# Design review: a nanobody against an Smr domain-containing protein

Target, an Smr domain-containing protein: MTRPDSTGEPPPHRLPVEETIDLHAFAPREVVSVAEEYLEAAARKRYREVRLIHGKGTGAQRAAIRALLARHPLVESYSDAPPEAGGWGSTRVTLKLPRD

Starting nanobody: QVQLQESGGGLVQAGGSLRLSCTTSGFTFSAVYISWFRQAPGEEREFVGAIRIRDDSTDYADSVKGRFTISRDNAKNTFYLQMNSLKTEDTAVYYCARLEITDSLRVYRVWGQGTQVTVSS

All structures and binding outcomes here were predicted by computation, not measured.

## The loops along the target helix

The first mutant paired R52K in CDR2 with V107W in CDR3 (numbered sequentially along the chain), and in the prediction it seemed to hurt binding. In the parent, R52 formed salt bridges with target E36 and E37, while V107 rested against target I21 and Y38. The mutant could not be placed reliably. Tryptophan may have been too bulky, or lysine may have bridged the glutamates less well, but this mutant could not separate the two. The starting design remained the parent.

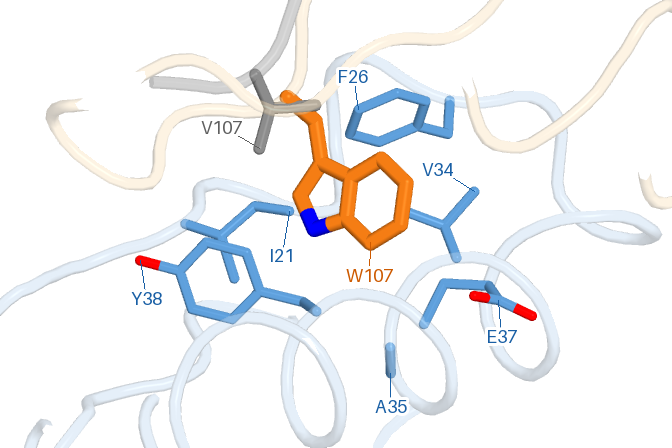
V107W overlaid on the parent's pose, with the old side chain gray, the new one orange, and target residues including I21, F26 and Y38 blue. Dashes in these pictures mark polar contacts in a single prediction; the text goes by what most predictions agree on, which may be fewer bonds.

R52Y with D103F was predicted to be unfavorable. Both mutations replaced a charged side chain with an aromatic one, removing the charges that paired R52 with target E36 and E37, and CDR3's D103 with target K45. No dependable pose emerged. Neutral rings were plausibly poor partners for these charged sites, and neither was kept.

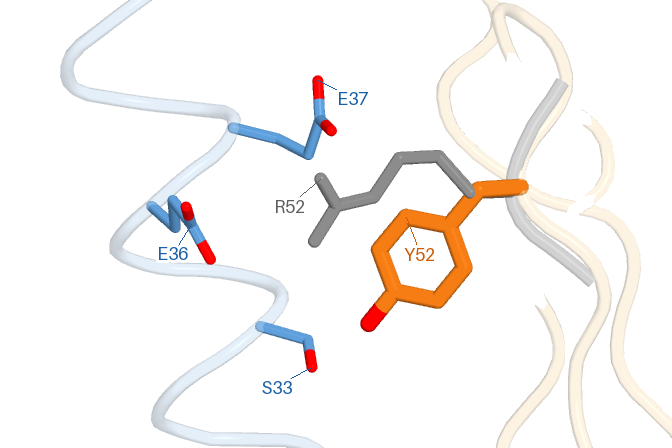
R52Y overlaid on the parent's pose, beside target S33, E36 and E37.

Predicted binding deteriorated after I101Q in CDR3. The parent's isoleucine lay against target E37, Y38 and A41 on the helix. The glutamine's contacts were uncertain, but an amide is costly to bury without hydrogen-bond partners, and it probably suited the tyrosine ring and alanine methyl less well.

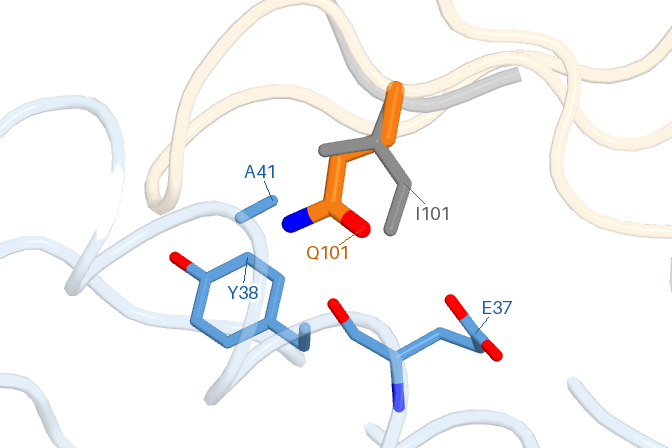
I101Q overlaid on the parent's pose, with target E37, Y38 and A41.

V32L in CDR1 seemed to weaken modelled binding. The valine had sat against target E37, and the mutant had no trustworthy placement. Leucine preserved the hydrophobic character, so its extra length or different branching was the likelier problem.

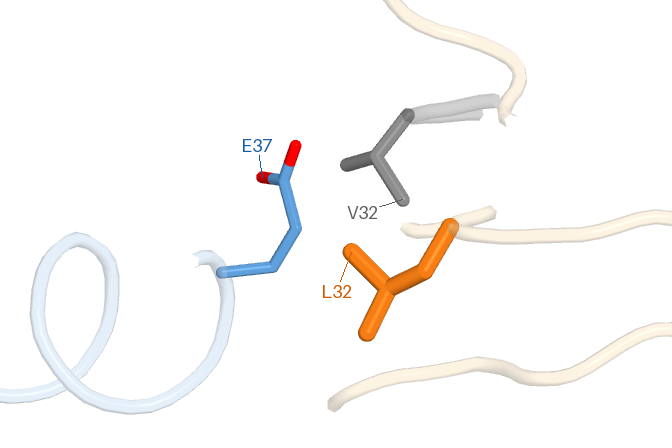
V32L next to target E37.

## CDR3 and the patch around target Y38

V107Y was computed to be unfavorable. It put a large ring where the parent's valine met target I21 and Y38, and the resulting pose was uncertain. This suggested limited room at position 107 and made tryptophan a plausible contributor to the first mutant's decline.

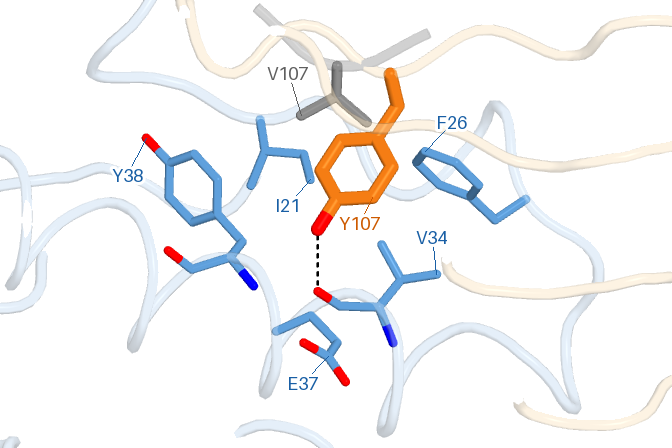
V107Y among target I21, F26, V34, E37 and Y38.

Expected binding fell after L105I. The parent's leucine nestled among target E19, Y38, A41, A42 and Y47, a largely hydrophobic patch where helix, strand and loop met. The mutant's contacts could not be established. Because isoleucine is the same size but branches closer to the backbone, the site appeared sensitive to shape.

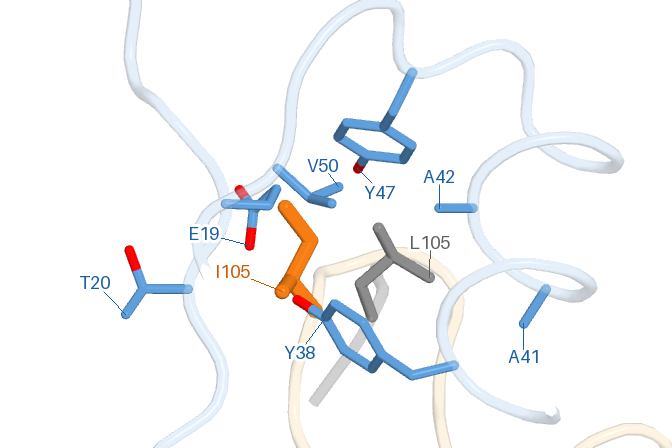
L105I overlaid on the parent's pose, near target E19, Y38, A41, A42 and Y47.

S104L with L105V seemed to hurt predicted binding badly. In the parent, S104 only grazed target E19 and Y47, while L105 filled the adjacent patch. No reliable complex was obtained. The shorter valine may have left that patch underfilled, though the added bulk at 104 could also have mattered.

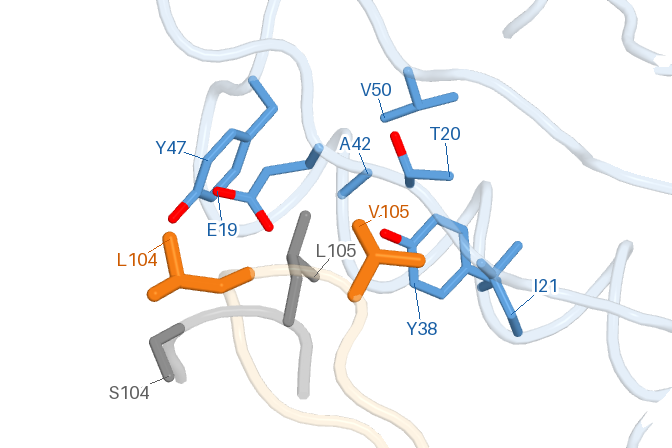
S104L and L105V overlaid on the parent's pose, near target E19, Y38, A42 and Y47.

Y33E in CDR1, combined with L105K, was predicted to be strongly unfavorable. Y33 had leaned on target S33 and E37, and L105 had occupied the patch by target Y38. The new pose was unresolved, but either charge could have been costly: glutamate facing an acidic helix, or lysine entering a mostly nonpolar site.

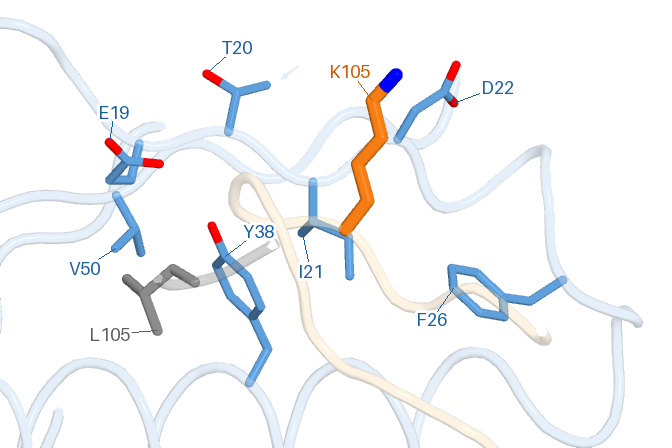
L105K overlaid on the parent's pose, near target E19, I21, D22 and Y38.

## CDR1, CDR2 and the charged helix face

Modelled binding deteriorated after V32D with Y33H. Both parent residues contacted target E37, and Y33 also met target S33. The mutant could not be positioned with confidence. Repulsion between aspartate and target E37 was one possible cause, and histidine's smaller ring was another. The starting design was still the parent.

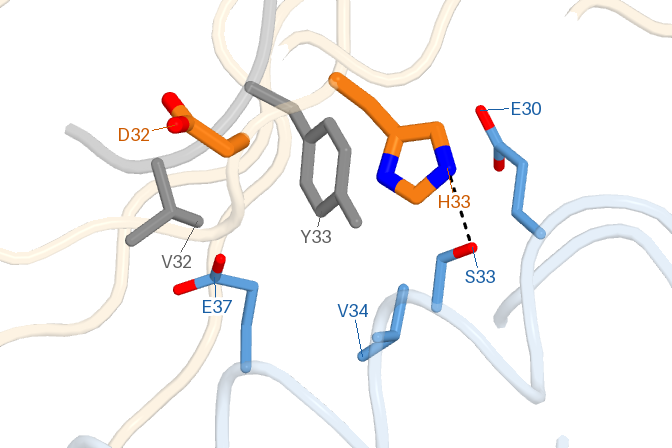
V32D and Y33H with target E30, S33, V34 and E37.

R52K with D103A seemed to help predicted binding greatly. Where R52 had bridged target E36 and E37, K52 paired with E36 and lay against target S33. A103 gave up the salt bridge to target K45 and merely brushed it.

The pose also shifted. F29 in CDR1 gained contacts with target A41 and R44, including a backbone hydrogen bond to R44. Binder V107 left target I21 and Y38, and binder R109 left target F26. The benefit may have come from this reseating, since the mutated residues themselves lost salt bridges. This mutant became the parent, carrying both mutations forward.

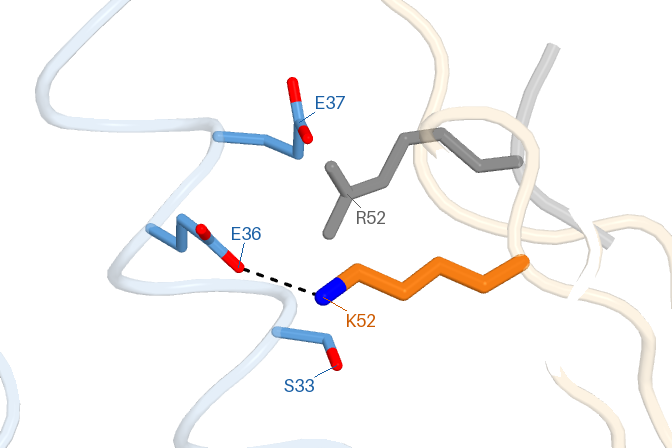
R52K beside target S33, E36 and E37.

The reversion K52R was computed to be strongly unfavorable. It removed the lysine that met target S33 and E36, and no convincing pose remained. With A103 still present, this showed that D103A alone did not account for the preceding gain. Lysine's compact tip may have fitted the shifted pose better than arginine's broad guanidinium group, although lysine had not been enough alongside W107 and D103.

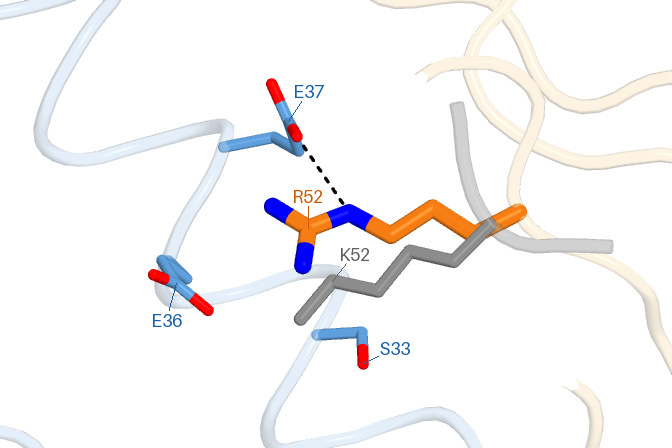
K52R beside target S33, E36 and E37.

Predicted binding dropped sharply after F29P with Y33H. F29 had lain across target A41, R44 and K45 with a backbone hydrogen bond to R44, whereas proline held no lasting contact. Y33 had touched target E30 and S33 and hydrogen-bonded to S33 and the backbone of target R29; histidine met target V34 instead. The binder moved, and its V32 lost target S33 and V34. New contacts, from binder S35 to target E30 and binder F47 to target A27 and E30, evidently did not compensate.

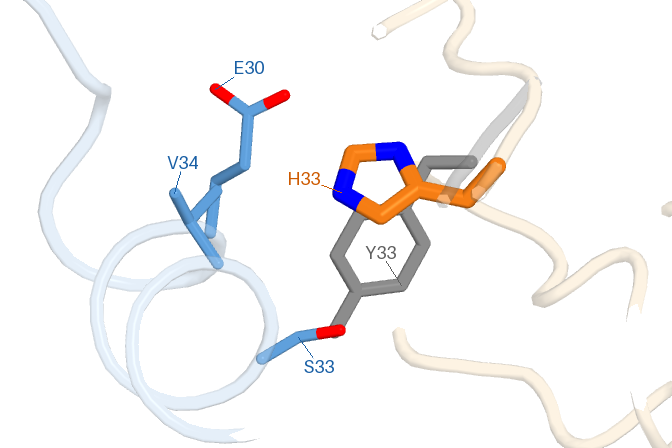
Y33H with the parent overlaid on the new pose, near target E30, S33 and V34.

F29S alone seemed to hurt modelled binding severely. Serine kept none of the phenylalanine's steady contacts with target A41, R44 and K45. The pose moved again: binder V32 lost target S33 and V34, and binder Y33 traded its hydrogen bond to target R29 for one to target E30. This single mutation supported the idea that the F29 ring anchored the parent's pose, probably by covering the alanine and the nonpolar stems of the two basic residues.

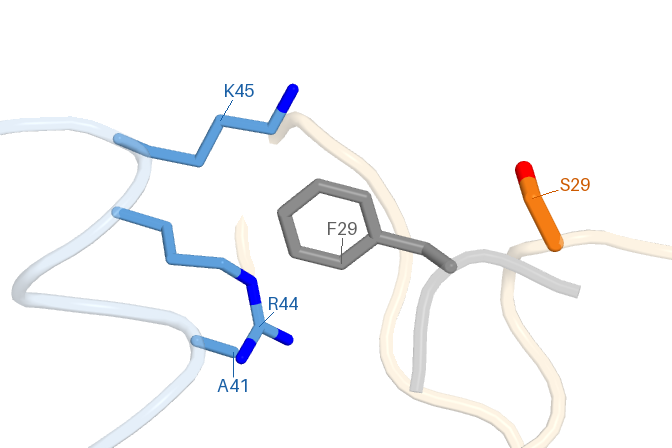
F29S with target A41, R44 and K45.

## The CDR3 tip and the middle of CDR1

L105G was predicted to be highly unfavorable. In this parent, the leucine contacted target E19, Y38, A41, A42, K45 and Y47. Without its side chain, the binder found no well-defined placement. Glycine presumably emptied the patch and may also have loosened the loop.

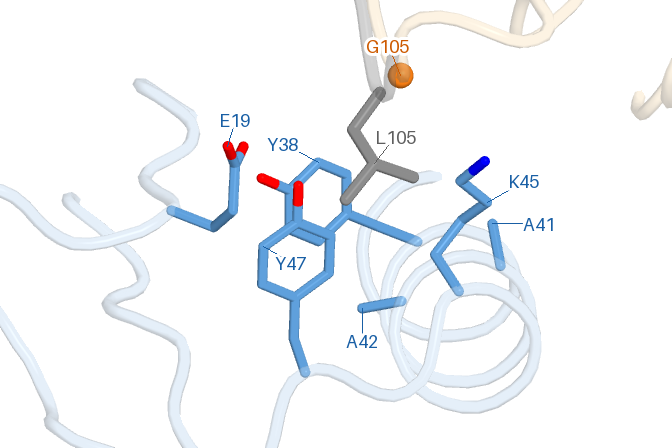
L105G overlaid on the parent's pose, with target E19, Y38, A41, A42, K45 and Y47.

Predicted binding improved after Y33F. The ring stayed against target E30 and S33, while the hydrogen bonds to target S33 and the R29 backbone disappeared. The contacts alone did not explain the gain; perhaps those bonds had not repaid the cost of stripping water from the hydroxyl. The mutant became the parent, with F33 joining K52 and A103.

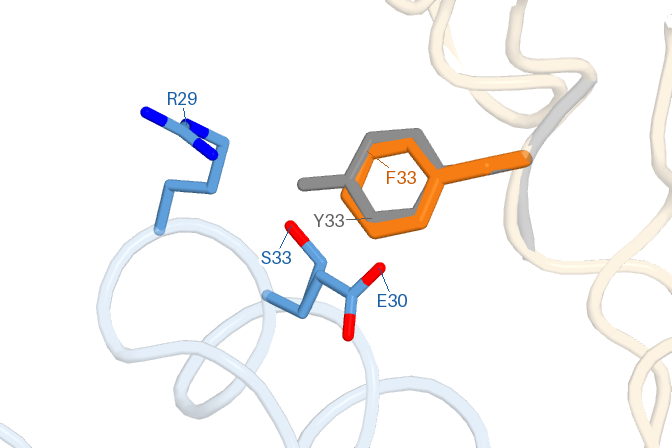
Y33F with the previous parent overlaid on the new pose, near target R29, E30 and S33.

F33Y with L105V seemed to do considerable harm to computed binding. It restored the hydroxyl beside target E30 and S33 and shortened the side chain in the patch around target Y38, leaving the pose uncertain. Undoing Y33F probably explained some of the loss. Its size, together with the earlier results at 105, suggested that valine contributed too.

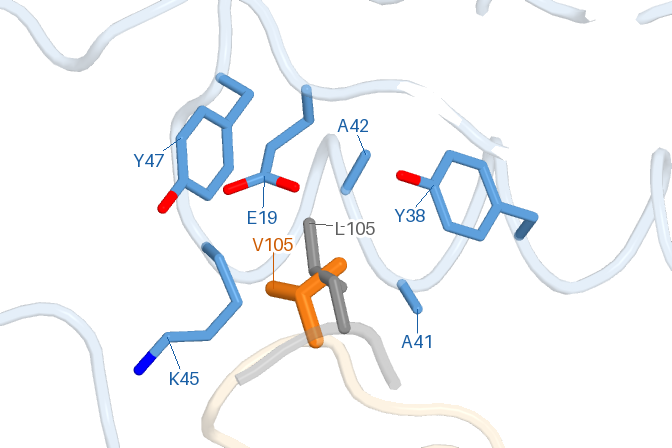
L105V overlaid on the parent's pose, with target E19, Y38, A41, A42, K45 and Y47.

A103V was modelled as strongly unfavorable. Valine, like alanine, made only glancing contact with target K45, so the local contacts offered little explanation. Binder F29, however, lost its backbone hydrogen bond to target R44. The branched side chain may have altered CDR3 enough to disturb the seating of CDR1.

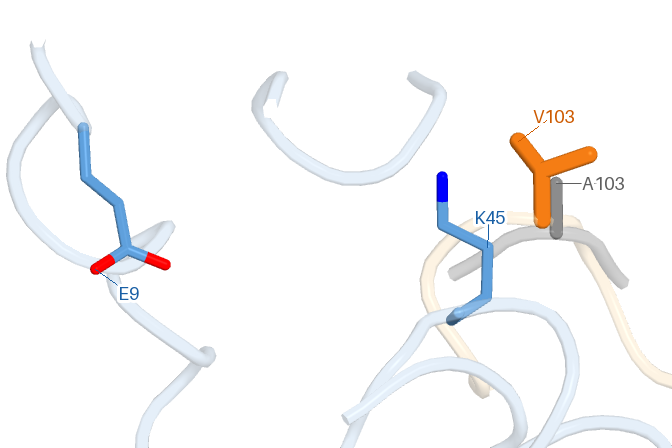
A103V with target E9 and K45.

Expected binding deteriorated markedly after V32R with R106N. V32 had fitted against target S33, V34 and E37. Arginine instead formed salt bridges with target E37 and E40, while approaching the like charge of target R44. Position 106 had no persistent contact before or after.

As the pose shifted, binder F33 gained target V34 and E37, but binder F29 lost its hold on target A41 and R44. The new salt bridges apparently could not replace that anchor, though an indirect effect of R106N remained possible. Neither mutation was kept.

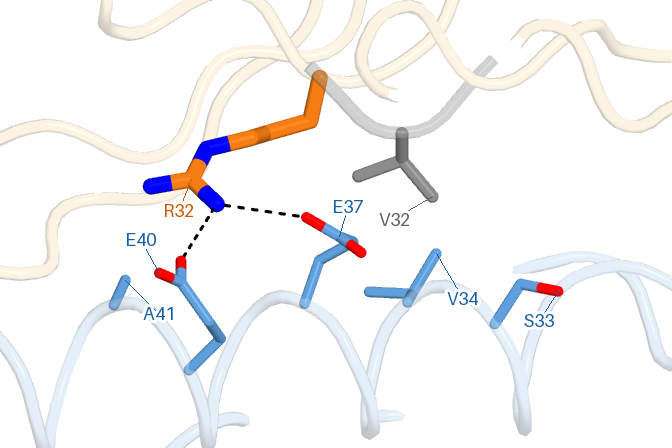
V32R among target S33, V34, E37, E40 and A41.

## The whole interface

The best design carried Y33F, R52K and D103A. It had a confidently modelled interface and was predicted to bind far better than the starting nanobody.

Final nanobody: QVQLQESGGGLVQAGGSLRLSCTTSGFTFSAVFISWFRQAPGEEREFVGAIKIRDDSTDYADSVKGRFTISRDNAKNTFYLQMNSLKTEDTAVYYCARLEITASLRVYRVWGQGTQVTVSS

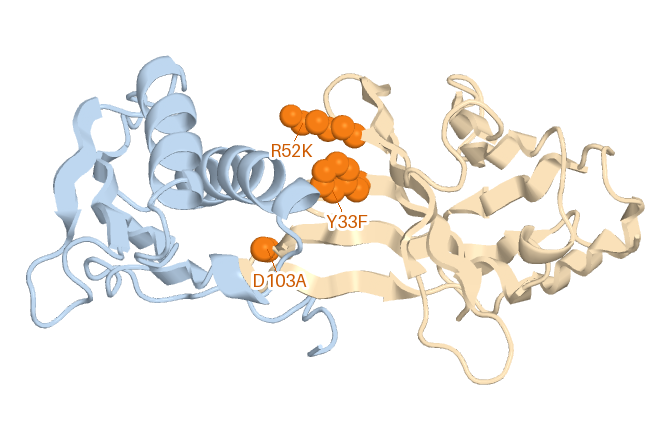
The final complex, with the target pale blue, the binder pale orange, and the side chains from Y33F, R52K and D103A as orange spheres.

The predictions favored closely fitted hydrophobic side chains along the target helix. The best supported were binder F29 against target A41, R44 and K45, and binder L105 in the patch around target Y38, where every mutant that replaced leucine fared worse. They also favored a compact valine at 32, phenylalanine over tyrosine at 33, nonpolar isoleucine at 101 and alanine over valine at 103.

Complementary charges surrounded these contacts. In the final arrangement, lysine was the preferred partner at binder position 52 for target E36. Binder R54 paired with target E37 and E40, binder R109 with target E30, and binder D59 with target R29, although those three positions were never varied.

The predictions argued against large rings at 107 (tried only in the starting pose), charges at 32, 33 or 105 (tried only in double mutants), and changes that loosened F29. Overall, they favored preserving the fit of F29 and L105 over adding salt bridges or hydrogen bonds.